Engineer: How does a nanobody grip a site where hydrophobic side chains lie among positive charges and exposed backbone, which needs polar partners? The target is ferrous iron transport protein A from Chloroflexota: MNDVLNQTFPLSQAASGQTVRLARIEAGKKLKHRLTELGLTPGVSLTVIQDNGGPLLVSVRDSRVALGRGMADKMFVVGD

The starting nanobody is: EVQLVESGGGLVQAGGSLRLSCVASGITISDHEMAWYRQPPGNERDWVATIEGGSTYYADSVKGRFTVSRDNAKNTLYLQMNSLEPEDTATYYCWDFVEQIWGQGTLVTVSS

Co-folded model of the target and the binder:
């Protein structure tokens, strides 16, 4: 039923330098739409770039996107 | 159209204080995670402070000296900067994490 092997976790908990895959976004329509426009859709790979413990800076394809910790808490990922 | 307009920058002596304002239009500021960043001359933009809901967060370099707050009735974000140091010299920018937009910036110069 619930296998630990494929657990998702909030993006805000990913380690600096970690590459993860976005599994789902648990947010309202407006925020989901905006994240989609930034290329942050389920299935995409992204890499957390450490930058001083503040907002998460992530790399998606060739772009960097700054994510607030509140936003990252709503984005669920799987490890690579 | 979403706009963020910063103001309140200027020249101040070390040890002084300034209050920056960021007036937002096209959004309701209390619904968005918002931040202040700063860009020292010739350097990258550095995160300063974030406000989301009732929570505030600060870079270590400004903790205890800077306070982020907002006035929802005026749709305005504030940054109170106390005990300013020459290293705080920068252009300060308001940032909306949801819209991914910057304001035009306001220059703060701290002289020794």
């Amino acid at each position: 039923m619930n296998d630990v092997l494929n657990q998702t976790f909030p993006l805000s908990q990913a380690a600096s330098g970690q590459t993860v895959r976005l599994a789902r976004i648990e947010a309202g329509k407006k925020l989901k739409h905006r994240l989609t426009e930034l290329g942050l859709t389920p299935g995409v790979s992204l890499t957390v770039i450490q930058d001083n413990g503040g907002p998460l800076l992530v790399s998606v394809r060739d772009s960097r996107v700054a994510l607030g910790r509140g936003m990252a808490d709503k984005m669920f990922v799987v490890g690579d | 159209e979403v706009q963020l307009v910063e103001s309140g920058g200027g020249l101040v002596q070390a040890g002084g204080s300034l209050r920056l304002s960021c007036v937002a239009s096209g959004i309701t500021i209390s619904d968005h995670e918002m931040a202040w960043y700063r860009q020292p001359p010739g350097n990258e933009r550095d995160w300063v402070a974030t406000i989301e809901g009732g929570s505030t967060y600060y870079a270590d370099s400004v903790k205890g000296r800077f306070t982020v707050s907002r006035d929802n009735a005026k749709n305005t974000l504030y940054l109170q900067m106390n005990s300013l140091e020459p290293e705080d010299t920068a252009t300060y920018y308001c940032w909306d994490f949801v819209e991914q937009i910057w304001g035009q910036g306001t220059l703060v110069t701290v002289s020794s």

Analyst: All structures and binding outcomes here are computed, not measured. Numbering runs sequentially along each chain, without an antibody scheme, and substitutions are always in the binder.

Engineer: Glu33 in CDR1 packs against target Gly68 and hydrogen-bonds to the backbone of Arg69, Gly70 and Met71. Gln100 in CDR3 touches target Leu38 and bonds to Ala66's backbone. Any penalty from Glu33 to Asp with Gln100 to Pro?

Analyst: Yes, a large predicted penalty, with no reliable pose. Proline cannot donate a hydrogen bond, which may contribute.

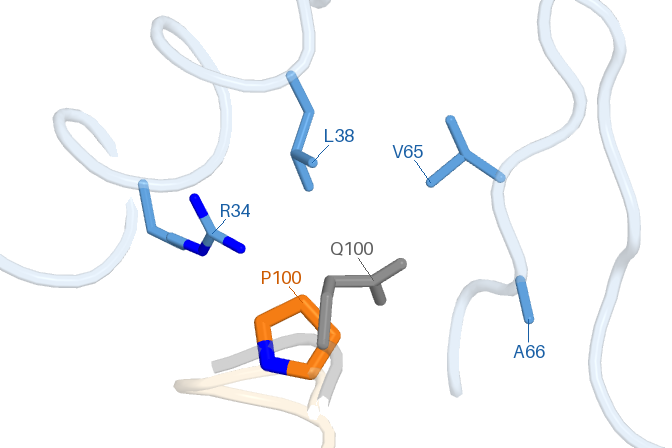
Gln100 to Pro, overlaid on the earlier pose near target Leu38 and Ala66, with old side chains gray, new orange and target residues blue. Throughout, dashed lines are the polar contacts of just the one model drawn; the text follows the consensus of the predictions, so the two can differ.

Engineer: Thr50 in CDR2 grazes target Pro55. Is binding enhanced by Thr50 to Ile with Glu33 to Asp?

Analyst: No, predicted binding is diminished. The placement becomes uncertain, so contacts cannot explain why.

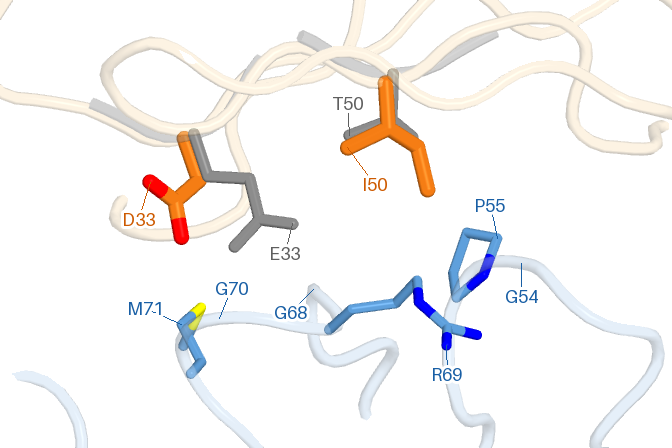
Glu33 to Asp and Thr50 to Ile near target Pro55 and Gly68.

Engineer: Phe97 in CDR3 lies against target Pro55, Ala66, Leu67, Gly68 and Met71. Does Phe97 to Glu with Glu33 to Asp make the binder stick better?

Analyst: No, predicted binding is much worse, without a dependable pose. Burying a charge against that largely nonpolar patch is probably costly.

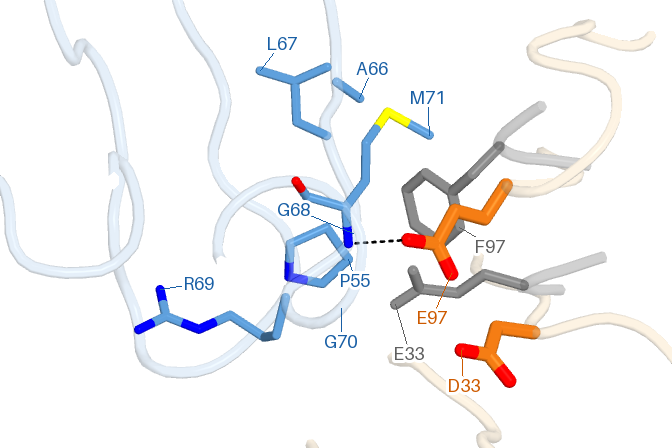
Phe97 to Glu and Glu33 to Asp near target Pro55, Leu67 and Met71.

Engineer: Glu99's backbone hydrogen-bonds to target Arg34. Is Glu99 to Asp with Glu33 to Ser worth synthesizing?

Analyst: No, it is predicted to bind far worse, and its position is unresolved. Serine may poorly replace a carboxylate that accepts several backbone hydrogen bonds.

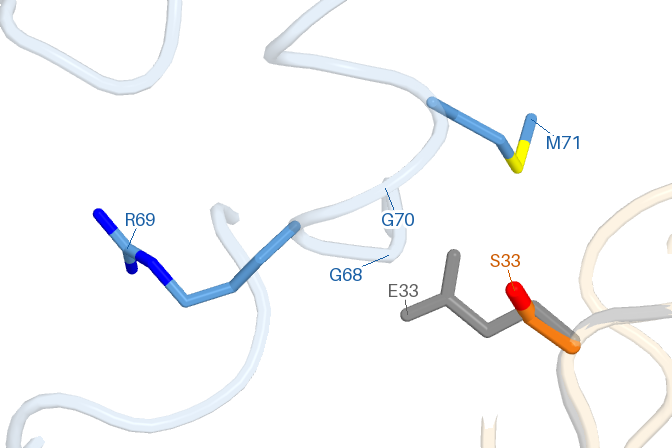
Glu33 to Ser, overlaid on the earlier pose near target Arg69 and Gly70.

Engineer: Glu52 in CDR2 rests on target Gly70, while Trp95 has no steady contact. What is the expected effect of Glu52 to Leu, Trp95 to Lys and Gln100 to Leu?

Analyst: They are expected to diminish binding, and no clear pose emerges. Leucine lacks Gln100's hydrogen-bonding group, though any of the three could matter.

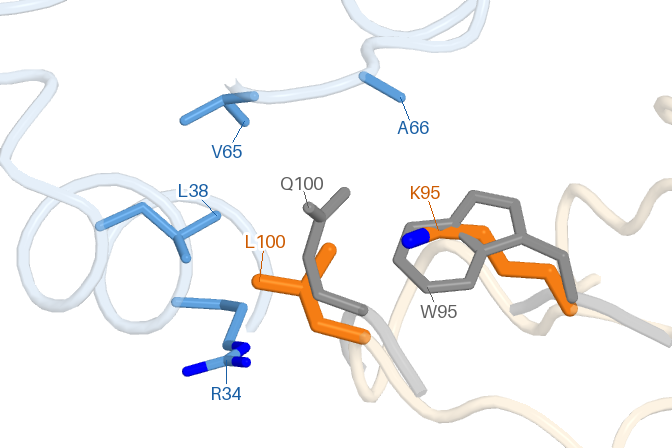
Gln100 to Leu and Trp95 to Lys, overlaid on the earlier pose near target Leu38 and Ala66.

Engineer: Val98 touches target Leu31, and its backbone, like Glu99's, bonds to Arg34. True or false: Glu52 to Arg, Val98 to Ala and Glu99 to Ile change binding very little.

Analyst: False; predicted binding deteriorates sharply, with no trustworthy placement. Trading acidic residues for a basic and a neutral one may suit this positively charged site poorly.

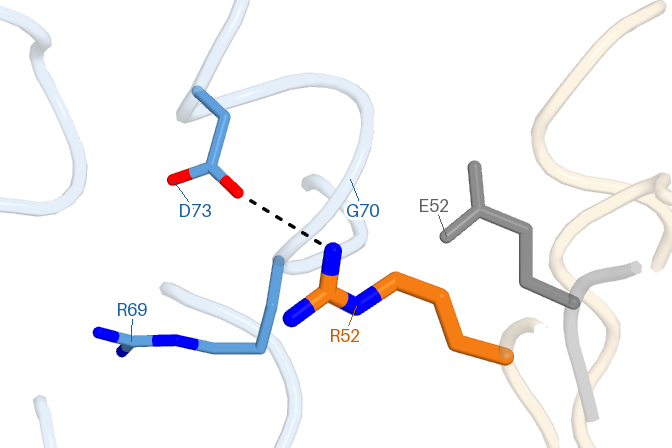
Glu52 to Arg near target Arg69, Gly70 and Asp73.

Engineer: His32 has no steady contact. Any penalty from His32 to Asn with Gln100 to Val, at the Leu38 and Ala66 contact?

Analyst: Yes, a large one in the prediction, and the pose is uncertain. Valine's side chain cannot bond to target Ala66, a plausible cause. The starting design still stands.

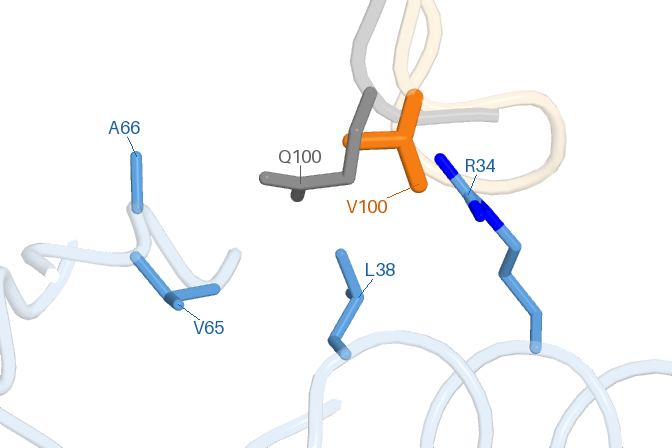
Gln100 to Val, overlaid on the earlier pose near target Leu38 and Ala66.

Engineer: Take the residues on target Gly70, the Pro55 patch and Leu31. Is binding enhanced by Glu52 to Ser, Phe97 to Tyr and Val98 to Trp?

Analyst: Yes, predicted binding is enhanced, making this the best design so far. Ser52 only brushes Gly70, and Tyr97 keeps phenylalanine's contacts. Trp98 retains the Arg34 bond and spreads across target Lys30, Leu31 and Met71, while binder Asp31 gains a salt bridge to Lys30. The broader packing plausibly helps, although the substitutions share the credit.

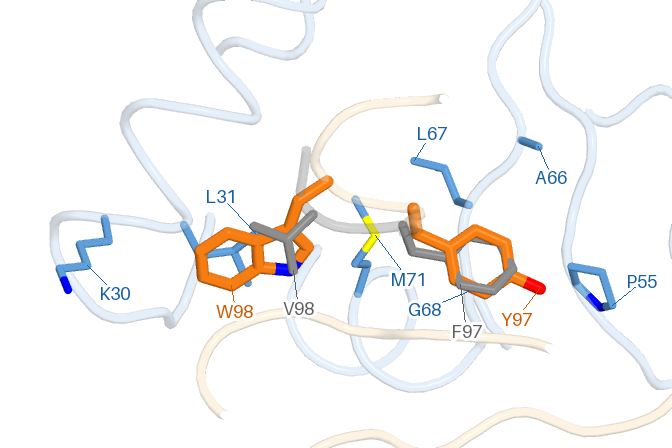
Phe97 to Tyr and Val98 to Trp near target Lys30, Leu31, Pro55 and Met71.

Engineer: From that design, where Glu33 also packs on target Gly70, do Glu33 to Asp, Tyr97 to Phe and Trp98 to Ala improve binding?

Analyst: No, predicted binding is much worse, with no settled pose. Alanine probably leaves bare the surface that tryptophan covers.

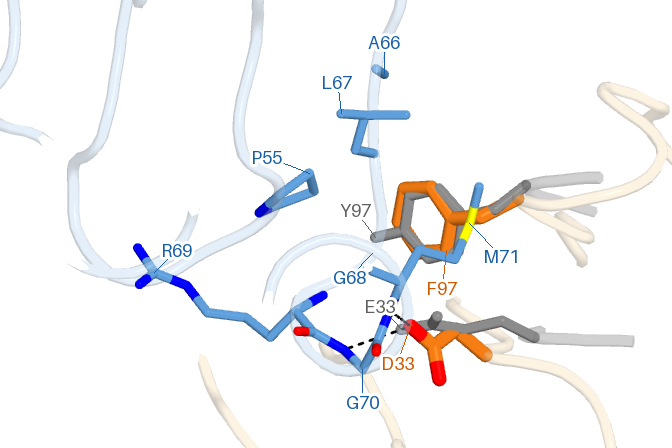
Tyr97 to Phe and Glu33 to Asp near target Pro55, Gly68 and Met71.

Engineer: Binder Asp31 pairs with target Lys30, Ser52 skims Gly70 and Trp98 covers Leu31. Is a variant with Asp31 to Gly, Ser52 to Arg and Trp98 to His worth making?

Analyst: No, it probably binds far worse, and cannot be placed reliably. Losing an acid and shrinking the ring may both weaken the grip around Lys30.

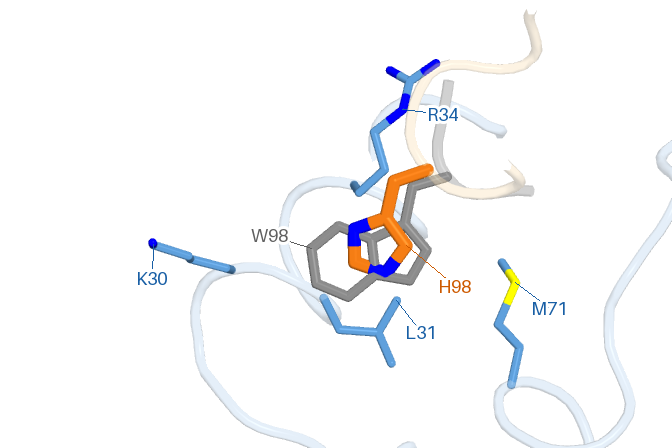
Trp98 to His, overlaid on the earlier pose near target Lys30, Leu31 and Met71.

Engineer: Glu33 and Gln100 both bond to target backbone. What should I expect from Glu33 to Gln with Gln100 to Met?

Analyst: Greatly diminished binding is expected, with an uncertain pose. Sizes change little, which suggests that the lost charge or hydrogen-bond donor matters.

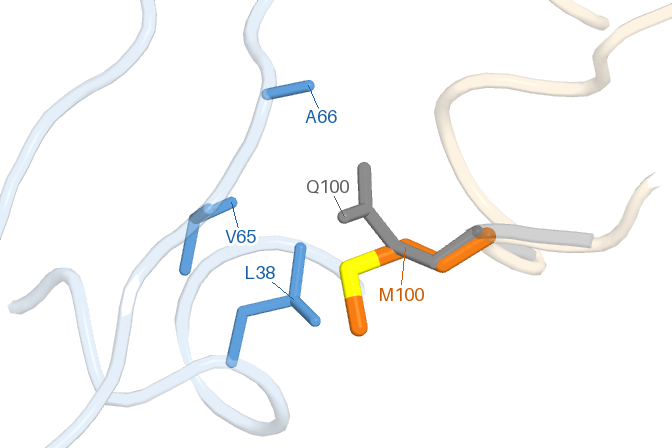
Gln100 to Met, overlaid on the earlier pose near target Leu38 and Ala66.

Engineer: In CDR2, Ser52 grazes target Gly70 and Tyr57 leans on Arg69. True or false: Ser52 to Gly with Tyr57 to Trp changes binding very little.

Analyst: False; predicted binding improves, and this becomes the best design so far. Gly52 makes no steady contact, Trp57 covers both Arg69 and Gly70, and Glu33 gains packing on target Met71. A broad ring suits arginine's flat side chain and glycine's open surface, and Gly52 may leave it room.

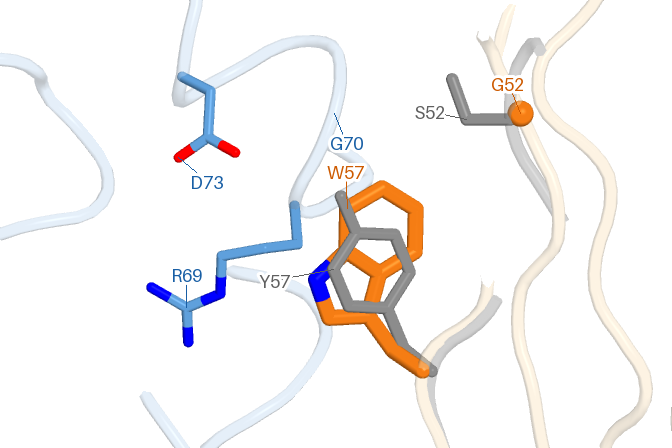
Tyr57 to Trp and Ser52 to Gly near target Arg69 and Gly70.

Engineer: Tyr97 still spans target Pro55 and Ala66 through Gly68, plus Met71. Any penalty from Tyr97 to Gly with Glu33 to Asp?

Analyst: Yes, a large predicted penalty. Asp33 keeps the backbone hydrogen bonds, so the shorter acid can reach, but loses its packing on Met71. Gly97 merely brushes Met71, and binder Asp31 loses its salt bridge. Binder Tyr37 and Trp95 now touch target Pro55, and Trp47 touches Gly53, apparently without making up for the missing ring.

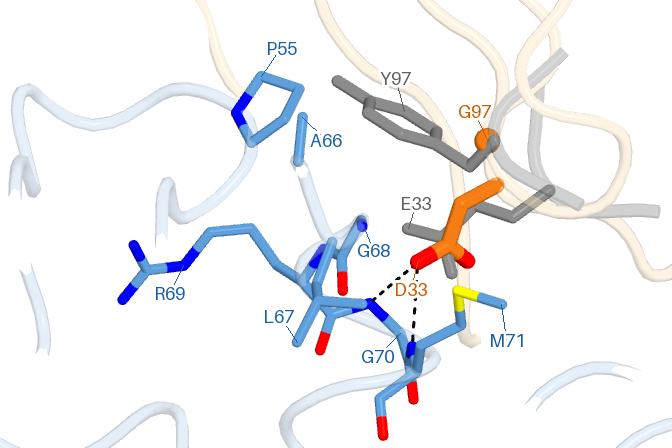
Glu33 to Asp and Tyr97 to Gly near target Pro55, Gly68 and Met71.

Engineer: At those same contacts, is binding enhanced by Glu33 to Pro with Tyr97 to Arg?

Analyst: No, it is heavily diminished in the prediction, with no credible pose. Proline offers no carboxylate, and arginine probably suits the nonpolar patch poorly.

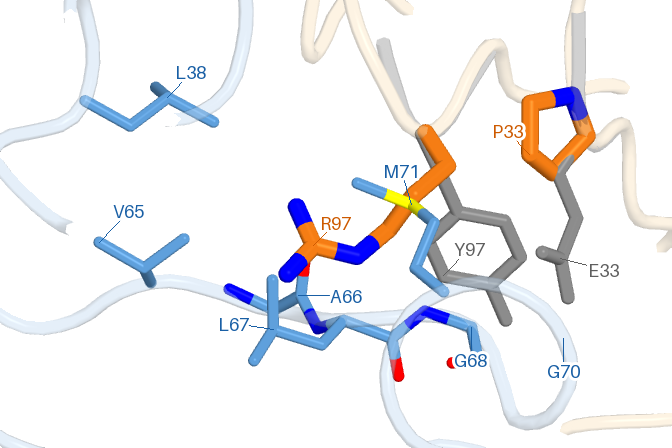
Tyr97 to Arg and Glu33 to Pro, overlaid on the earlier pose near target Ala66, Leu67 and Gly68.

Engineer: Trp98 packs against target Lys30, Leu31 and Met71. Does Trp98 to Ile with Glu33 to Tyr make the binder stick better?

Analyst: No, predicted binding is far worse and the placement doubtful. Tyrosine may crowd the backbone site, while isoleucine offers less surface.

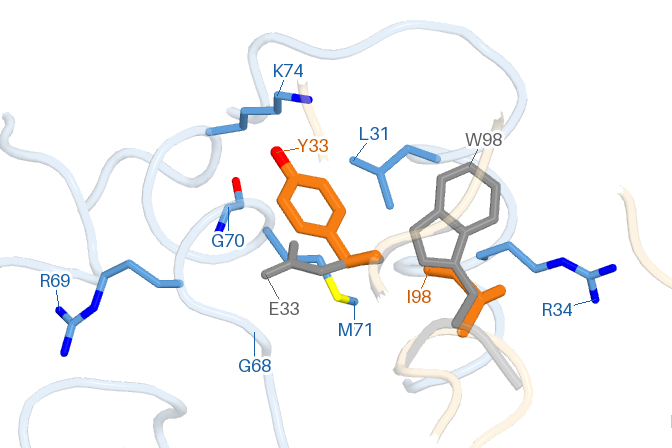
Glu33 to Tyr and Trp98 to Ile, overlaid on the earlier pose near target Leu31, Gly70 and Met71.

Engineer: Binder Asp31 still pairs with target Lys30, which Trp98 also touches. Is Asp31 to Glu with Glu33 to Asp and Trp98 to Phe worth synthesizing?

Analyst: No, it probably binds much worse, with no firm pose. Charge and aromatic character are preserved, so exact shape may matter.

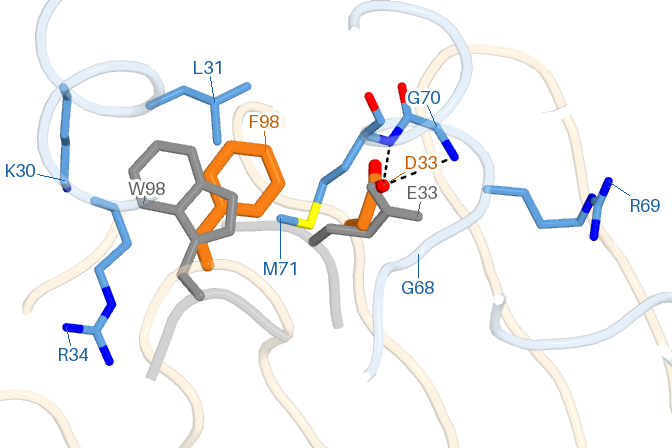
Glu33 to Asp and Trp98 to Phe near target Lys30, Leu31 and Gly70.

Engineer: Glu99 now only grazes target Arg34, and Gln100 still holds Leu38 and Ala66. What is expected from Glu99 to Tyr with Gln100 to Phe?

Analyst: A steep loss of binding is expected, and the pose is unresolved. The rings remove both an acid near Arg34 and a donor for Ala66, a likely cost.

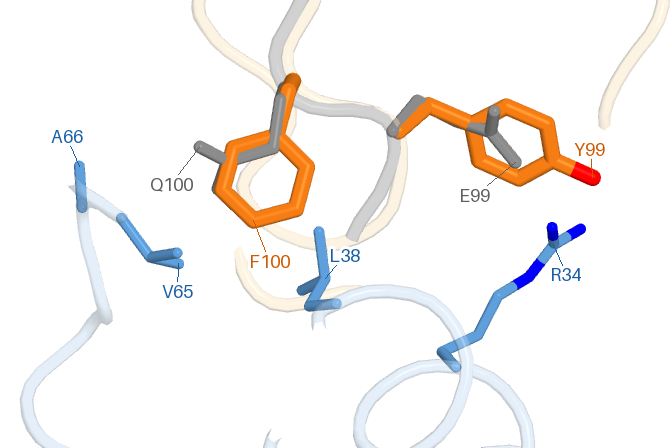
Gln100 to Phe and Glu99 to Tyr, overlaid on the earlier pose near target Arg34, Leu38 and Ala66.

Engineer: Tyr97 and Gln100 both contact target Ala66. True or false: Tyr97 to Phe with Gln100 to Arg changes binding very little.

Analyst: False; predicted binding improves, giving the best design so far. Phe97 covers the same patch, and Arg100 keeps the Leu38 packing and Ala66 bond, as suits a long chain ending in donors. Binder Trp47 gains target Gly53, but Asp31's salt bridge disappears, and Glu33 and Trp98 stop packing on Met71. These contacts do not clearly explain the gain.

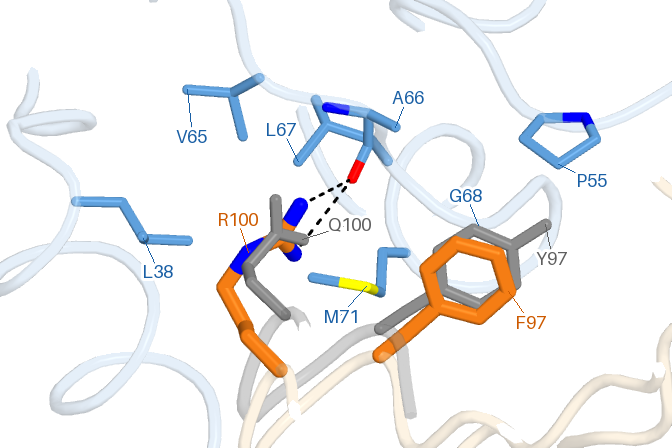
Tyr97 to Phe and Gln100 to Arg near target Leu38, Pro55 and Ala66.

Engineer: With Arg100 holding target Leu38 and Ala66, is there any penalty from Arg100 to Val with Glu33 to Asp?

Analyst: Yes, a large predicted penalty, without a reliable pose. Valine again lacks the reach and the donor, though Asp33 may contribute.

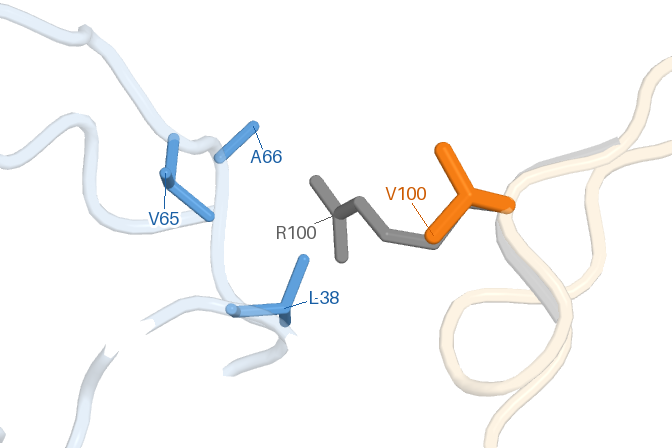
Arg100 to Val, overlaid on the earlier pose near target Leu38 and Ala66.

Engineer: Which design is best overall?

Analyst: The one carrying Glu52 to Gly, Tyr57 to Trp, Val98 to Trp and Gln100 to Arg, with Phe97 restored. It is predicted to bind far better than the start, with a confidently modelled interface: EVQLVESGGGLVQAGGSLRLSCVASGITISDHEMAWYRQPPGNERDWVATIGGGSTWYADSVKGRFTVSRDNAKNTLYLQMNSLEPEDTATYYCWDFWERIWGQGTLVTVSS

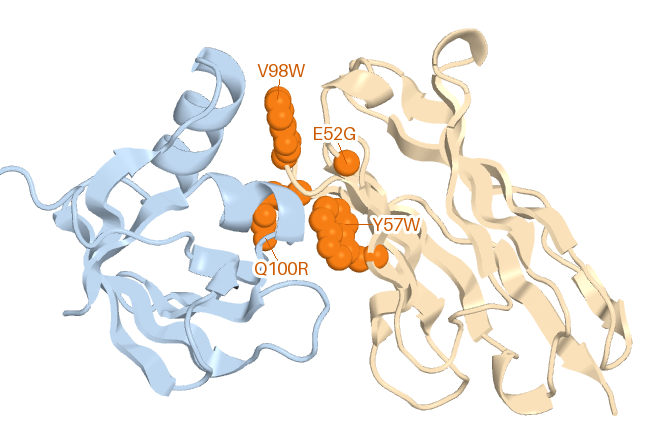
The final complex, target pale blue and binder pale orange, with side chains that differ from the start as orange spheres.

Engineer: What does this target want from a binder?

Analyst: The predictions favor aromatic packing around polar anchors. Binder position 97 takes Phe or Tyr on the patch around target Pro55 and Leu67. Trp98 covers target Lys30 and Leu31, Trp57 covers Arg69 and Gly70 alongside a small residue at 52, and framework Trp47 rests on Gly53 through Pro55. Glu33 bonds to the target backbone from Arg69 to Met71, Glu99 forms a salt bridge with Arg34, and position 100 suits a long donor, Arg or Gln, for Ala66.

The predictions disfavor variants that replace Glu33, remove the ring at 97, shrink Trp98 or put a nonpolar residue at 100. Every substitution comes with others, so these preferences remain inferences.